The target was Pleckstrin homology-like domain family A member 2, from Osteoglossocephalai.

Target sequence: MIMSAAEICQVLKEGELEKRSDNLLQFWKRKTCVLTTDSLNMYADAQKRSKGKELKLQSIKKVDCVERTGKFVYFTIVTTDNKEIDFRCSGEENCWNAVITMALIDYQNRKAIQDFKTRQDNESASPGQEERRMARAP

Starting minibinder sequence: DLSPPFTYVFIRKDGEYYLYIKDLFGNYTFTARLKEKSFEKEAEQIYRYLKSHPEYKVEFIDLN

The two are predicted to dock like this:
């Protein structure tokens, strides 16, 4: 069985999320969304027959939780290139903004650990401490 | 070594929560903002989640 990249990632939440339209003619469009450990995937329909739009967690700078108006929670995802993507969701349990925030935290933690290991491995390959005695002779 | 990233800092200021992550390299790479009165449940949920993971160091700073 051949699995797509999205299928090898753990699904954290699946459901409905409304995204604000990029054009002035439409305010809110309902999307079927799948949040994984790597990305938020947004599909136009529940059967996911069309190719979805992928928002990588690595491309997210922050989640700005803007307002709660009883039925709806409004939040904005700000990307690393400073695009703002407006969302809203209904629901009292496991709100999308909190779950996306926790997924982003976990992603940033994994990335930080990987970056630390990469940096440590490079320094271990030439550890100034192991033999900086001779390696530092001018 | 599998030591975790270092500190998740919740800052409460002016009726809002700000979440920062300071990684092993001293970089701040993540921020979330939650209005206190409207998002107290979400802030508590995120805080409990972080506290439930022994690899996360969590600080809470109240500037109100």
């Amino acid at each position: 069985m051949i699995m797509s990249a999205a299928e090898i990632c753990q699904v954290l939440k699946e459901g409905e999320l409304e995204k604000r339209s990029d054009n002035l003619l439409q305010f809110w469009k309902r999307k079927t969304c799948v949040l994984t450990t790597d990305s938020l995937n947004m599909y136009a329909d529940a059967q996911k027959r069309s190719k979805g739009k992928e928002l990588k967690l690595q491309s997210i700078k922050k989640v700005d939780c803007v307002e709660r108006t009883g039925k709806f929670v409004y939040f904005t995802i700000v990307t690393t290139d400073n695009k703002e993507i407006d969302f809203r969701c209904s629901g009292e349990e496991n709100c999308w903004n909190a779950v996306i925030t926790m997924a982003l935290i976990d992603y940033q933690n994994r990335k930080a650990i990987q970056d630390f290991k990469t940096r440590q491995d490079n320094e271990s390959a030439s550890p100034g401490q192991e033999e900086r005695r001779m390696a530092r002779a001018p | 070594d599998l030591s975790p990233p270092f500190t998740y800092v919740f800052i409460r200021k002016d009726g809002e929560y700000y979440l920062y992550i300071k990684d092993l390299f001293g970089n701040y790479t993540f921020t979330a903002r939650l209005k206190e009165k409207s998002f107290e449940k979400e802030a508590e949920q995120i805080y409990r989640y972080l506290k439930s993971h022994p690899e996360y160091k969590v600080e809470f700073i109240d500037l109100n």

Every structure and binding outcome here was computed, and none was measured.

The first candidate carried P5->L, at a binder loop proline that rested against target A112 and I113. It was predicted to bind about as well as the starting design, which remained the incumbent. Leucine kept both partners and reached target F116, but the added contact brought no evident advantage.

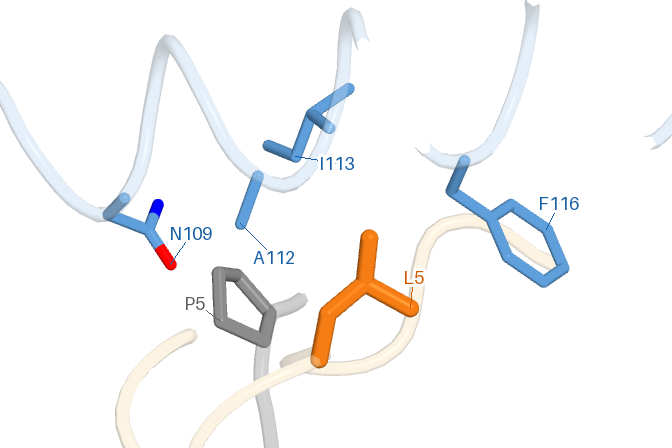
P5->L beside target N109, A112, I113 and F116, with the old side chain gray, the new one orange and target residues blue. In every panel, a dashed line is a polar contact in that particular model; a bond that most other predictions lack is treated as absent in the text.

The next candidate combined F30->I and F39->R. Binder F30, in the third strand, grazed target K61, while loop residue F39 lay against target C65, V66, E67 and V73. The pair seemed to hurt predicted binding and was dropped. The complex could not be modelled with confidence, so a mismatch between charged arginine and this partly nonpolar patch was only a conjecture.

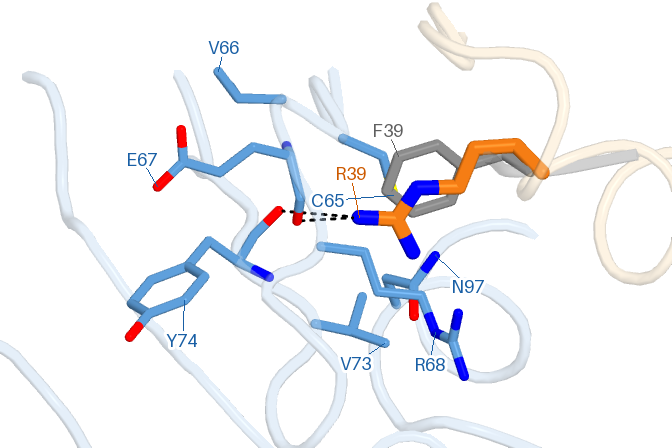
F39->R near target C65, V66, E67 and V73.

Y8->N and Y56->S replaced two binder tyrosines. Y8, in the first strand, touched target I105 and hydrogen-bonded to N109; loop residue Y56 bonded to target D106 and leaned on N109. The outcome was a large predicted gain in binding, and this candidate became the incumbent. N8 kept the bond to N109, S56 made no lasting contact, and binder P5 and F6 gained target F116 and I113, respectively. Removing bulk may have let their loop settle against the target helix, though neither edit was tested alone.

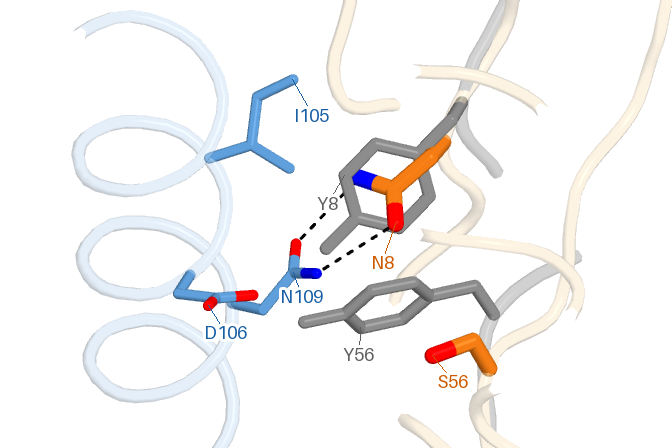
Y8->N and Y56->S with target I105, D106 and N109.

I21->R changed a second-strand residue touching target Q108 and N109, while S56->Y restored tyrosine in place of the idle serine. The candidate was a predicted improvement on the incumbent and replaced it. R21 lay along target Q108 and hydrogen-bonded to it, and Y56 recovered D106 and N109. Either edit could have helped, since both supplied long side chains able to bond with polar groups on the helix.

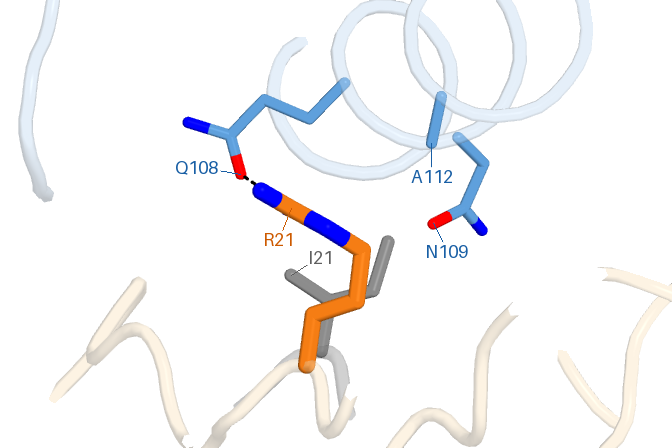
I21->R beside target Q108, N109 and A112.

T31->I altered a third-strand residue paired through its backbone with target V63, and F39->L shortened the side chain covering target C65, V66, E67 and V73. This candidate was expected to bind less avidly than the incumbent and was set aside. I31 added target L104 and I105, whereas L39 lost V66. Leucine may have covered the patch less fully than a broad aromatic ring.

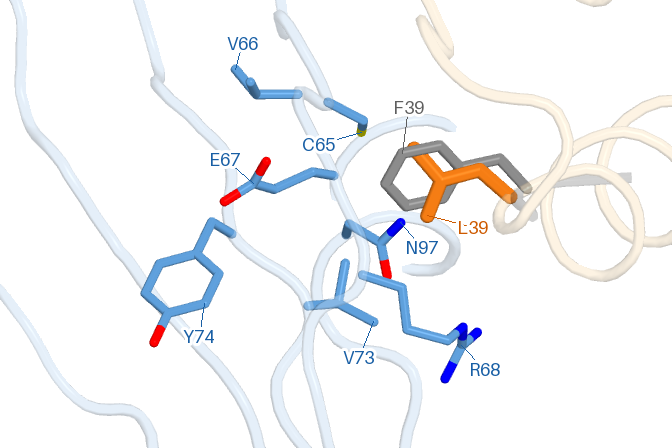
F39->L near target C65, V66, E67 and V73.

R33->V replaced a third-strand arginine that made backbone hydrogen bonds to target V63 and C65 and a salt bridge to D64. The edit appeared neutral for predicted binding, so the incumbent stayed. Valine preserved the backbone bonds and sat against D64, suggesting that strand pairing mattered more here than charge.

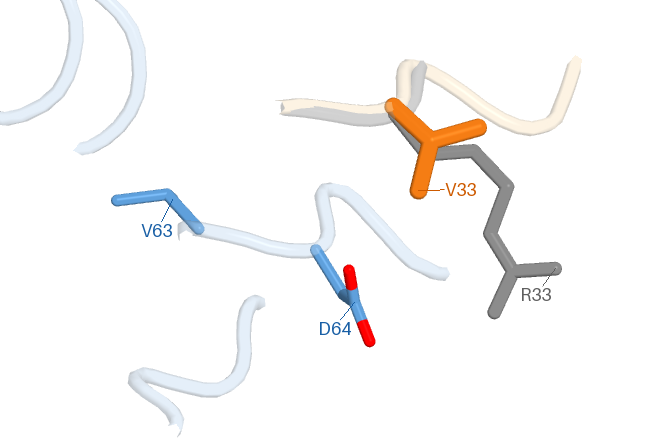
R33->V beside target V63 and D64.

In the binder helix, I46->V and L50->Y changed the residue touching target T101 and M102 and the one touching I105. The computed outcome was a large loss of binding, and neither edit was kept. V46 retained its partners. Y50 pressed against target M102, I105 and D106 and bonded to the target backbone, but binder Y49 lost its hold on D106. The bulky tyrosine may have disturbed the fit between helices, although the smaller valine could also have contributed.

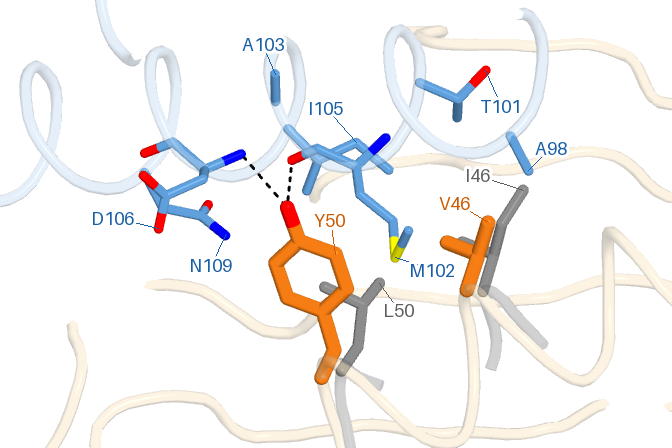
L50->Y and I46->V facing target T101, M102, I105 and D106.

R21->L removed the arginine bonded to target Q108, and H53->K changed a loop residue that only brushed target D106. The prediction was a regression from the incumbent, which stood. L21 touched Q108 and N109 without a hydrogen bond, and K53 remained peripheral. Loss of the polar bond was a plausible cause, consistent with the earlier candidate that introduced R21.

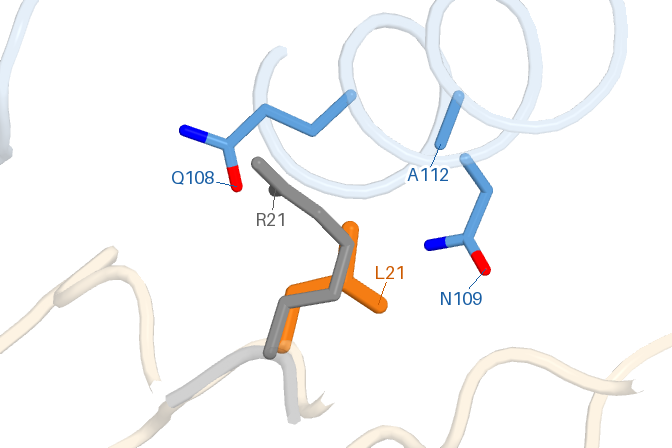
R21->L beside target Q108, N109 and A112.

P5->V came with E42->Q. The binder's proline now touched target I113 and F116, while E42, in its helix, formed a salt bridge with target R68 and touched A98. The candidate was predicted to bind far less avidly and was discarded. Q42 bonded to target N97 in place of the bridge, and V5 traded F116 for A112. Since position 5 had tolerated leucine in the starting design, the lost charge pair was the likelier explanation.

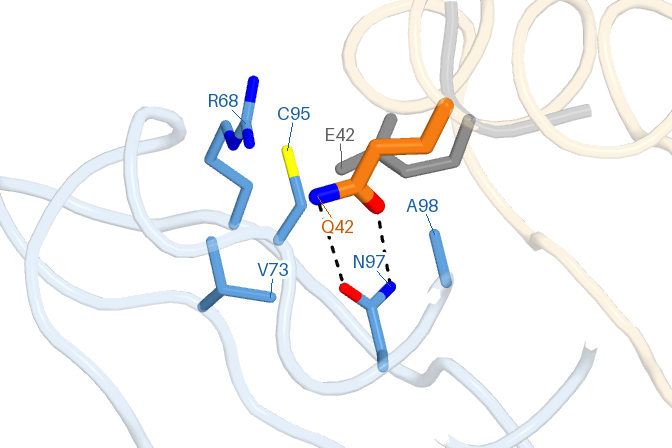
E42->Q among target R68, N97 and A98.

L24->F enlarged a loop residue resting on target F116, and T31->M lengthened the residue backbone-paired with target V63. Together they seemed to weaken modelled binding and were not retained. F24 had no persistent contact, while M31 reached target L104, I105 and Q108. Losing the contact with F116 may have been costly, though this was also the second unfavorable candidate with a larger nonpolar residue at 31.

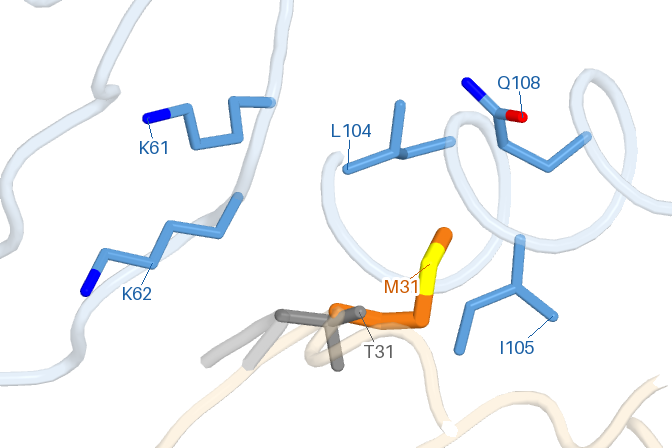
T31->M near target L104, I105 and Q108.

R33->K and Y56->N changed the arginine bridged to target D64 and the tyrosine engaging target D106 and N109. The outcome was a large loss of predicted binding, leaving the incumbent in place. K33 kept the backbone bonds but not the bridge, and N56 merely skimmed N109. Because valine at 33 had shed the bridge harmlessly, asparagine's short reach was the stronger suspect.

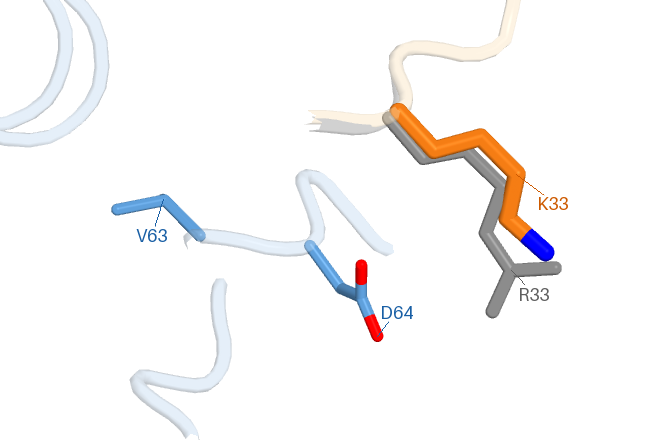
R33->K beside target V63 and D64.

N8->S shortened the residue bonded to target N109, and L34->K put a charge on a third-strand position touching target C65. The candidate was a steep predicted regression and was rejected. S8 lost the bond and only grazed target I105, while binder P5 and F6 lost their respective contacts with F116 and I113. K34 still touched C65 and bonded to target N97. A loosened loop, a partly buried charge or both could have been responsible.

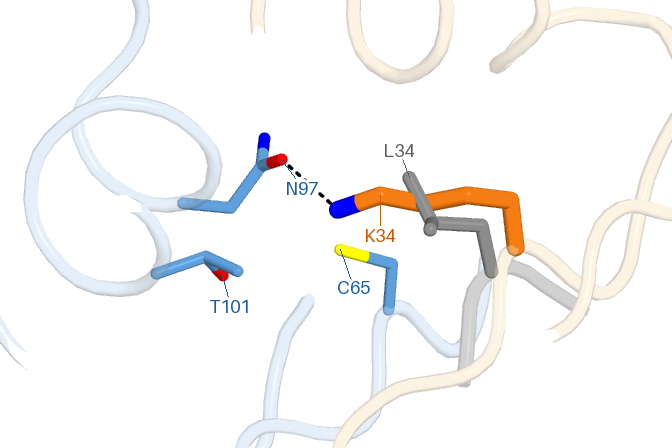
L34->K among target C65, N97 and T101.

L24->I reshaped the loop side chain lying against target F116. The candidate was expected to bind about as well as the incumbent, which was retained. Isoleucine scarcely reached F116, suggesting that close contact there was dispensable.

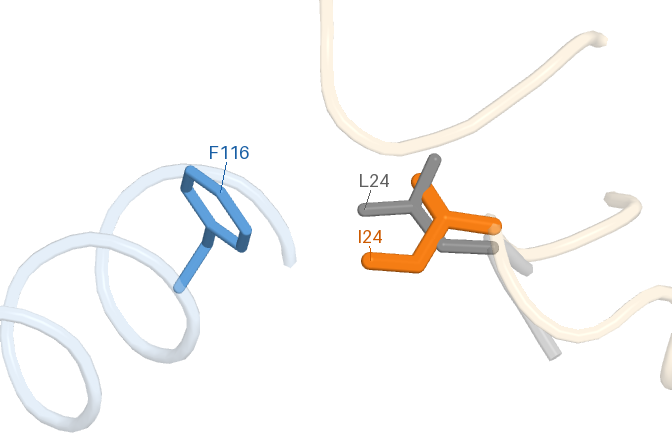
L24->I beside target F116.

Q45->K changed a helix residue that bonded to target N94 and touched M102, while Y56->I removed the ring engaging target D106 and N109. The pair appeared to hurt predicted binding and was dropped. K45 kept M102 and bonded to the backbone of target E93, but I56 lost D106 and hardly met N109. This again pointed to the value of tyrosine's reach and hydroxyl, without isolating it.

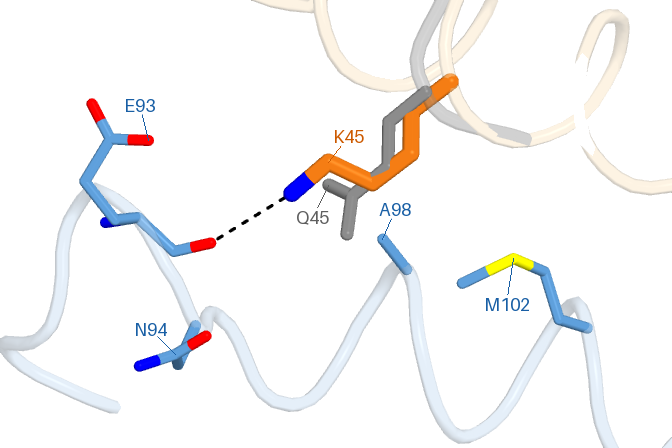
Q45->K near target E93, N94, A98 and M102.

F30->I was then tried alone, at a strand position now lying against target K62. The outcome was a predicted gain in binding, and the candidate became the incumbent. I30 only brushed target K61 and K62. Elsewhere, binder K35 reached target D64, F39 reached R68, and E42 bonded to N97, while R33 lost its salt bridge. The local contacts did not explain the gain; perhaps isoleucine, which favors strands, steadied the binder's pairing edge. The result also cast suspicion on F39->R in the earlier pair.

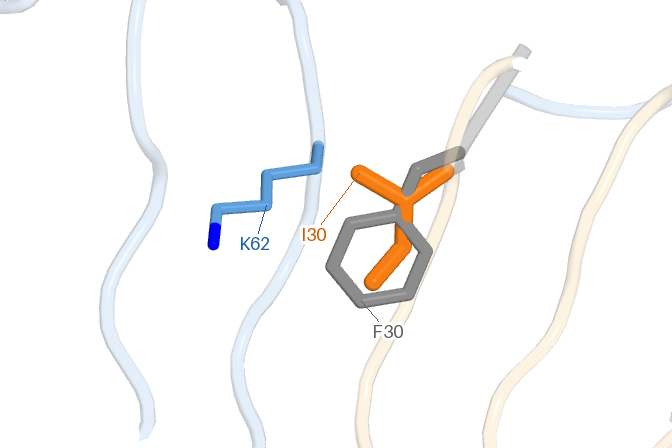
F30->I beside target K62.

R33->Y changed the residue backbone-paired with target V63 and C65, and F39->S removed the ring spanning target C65 through R68 and V73. The prediction was a severe regression, and the incumbent stood. Y33 kept the pairing and touched D64, whereas S39 retained only a faint contact with C65. Serine was probably too small and polar to cover the patch.

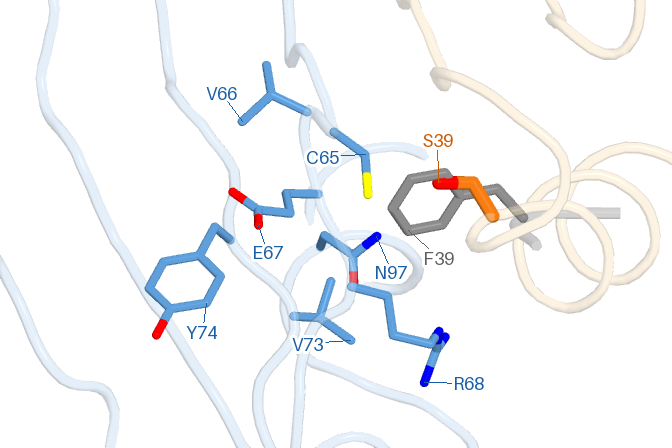
F39->S near target C65, V66, E67, R68 and V73.

L19->F enlarged a second-strand residue just within reach of target T101 and I105. Alongside it, E36->D shortened a loop residue that touched target E67 and bonded to the backbone of R68. The candidate was predicted to bind about as well as the incumbent and was not adopted. F19 settled against I105, while D36 lost both partners and grazed V66. The effects may have cancelled, or both may have been small.

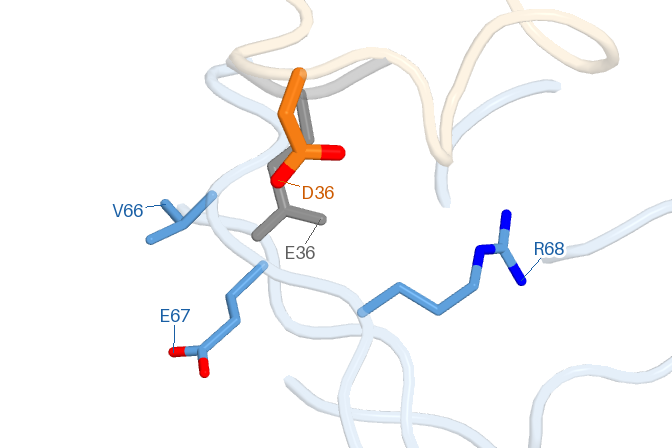
E36->D beside target V66, E67 and R68.

Q45->I replaced the helix glutamine resting on target M102. The edit seemed neutral for computed binding and was not kept. Isoleucine maintained that contact, which apparently needed no polar group.

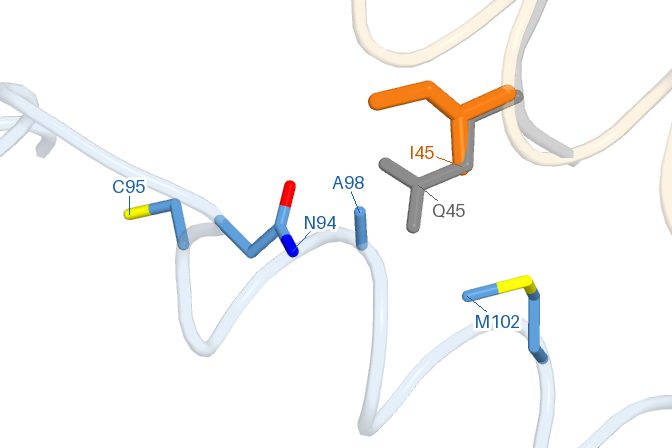
Q45->I near target N94, C95, A98 and M102.

The best design overall carried Y8->N, I21->R and F30->I, and its predicted binding ranked far above that of the start, with a confidently modelled interface.

Final sequence: DLSPPFTNVFIRKDGEYYLYRKDLFGNYTITARLKEKSFEKEAEQIYRYLKSHPEYKVEFIDLN

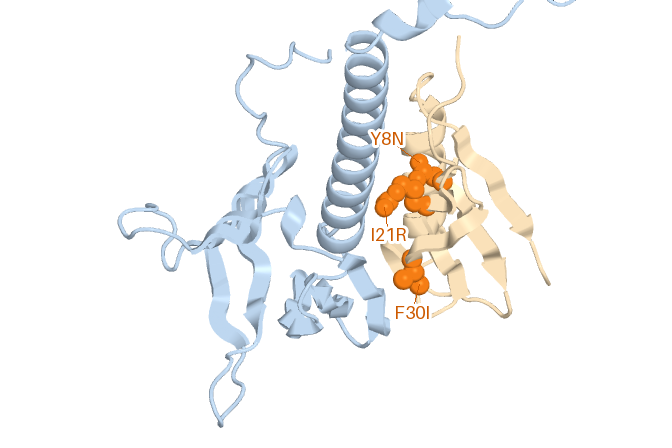
The whole final complex, with the target pale blue, the binder pale orange and side chains that differ from the start as orange spheres.

Along the target's strand, the predictions favored backbone pairing from binder positions 31, 33 and 35 to target V63 and C65, with isoleucine preferred to phenylalanine at 30. Nearby, the best design kept aromatic F39 over target C65 through R68 and V73, acidic E42 opposite R68, and nonpolar L34 against C65. Along the target's helix, the predictions favored aliphatic I46 and L50 against T101, M102 and I105, and hydrogen-bonding side chains for its polar residues: binder N8 for N109, R21 for Q108 and Y56 for D106. Binder P5 and F6 covered the stretch around target I113. Apart from position 30, these side-chain preferences were inferred from paired edits or modelled contacts.

Binder positions 5, 24, 33 and 45 each tolerated a single edit. The predictions argued against replacing the ring at 39, neutralizing 42, charging 34, shrinking 8 to serine, or enlarging 31 or 50, even where the new side chain made additional contacts.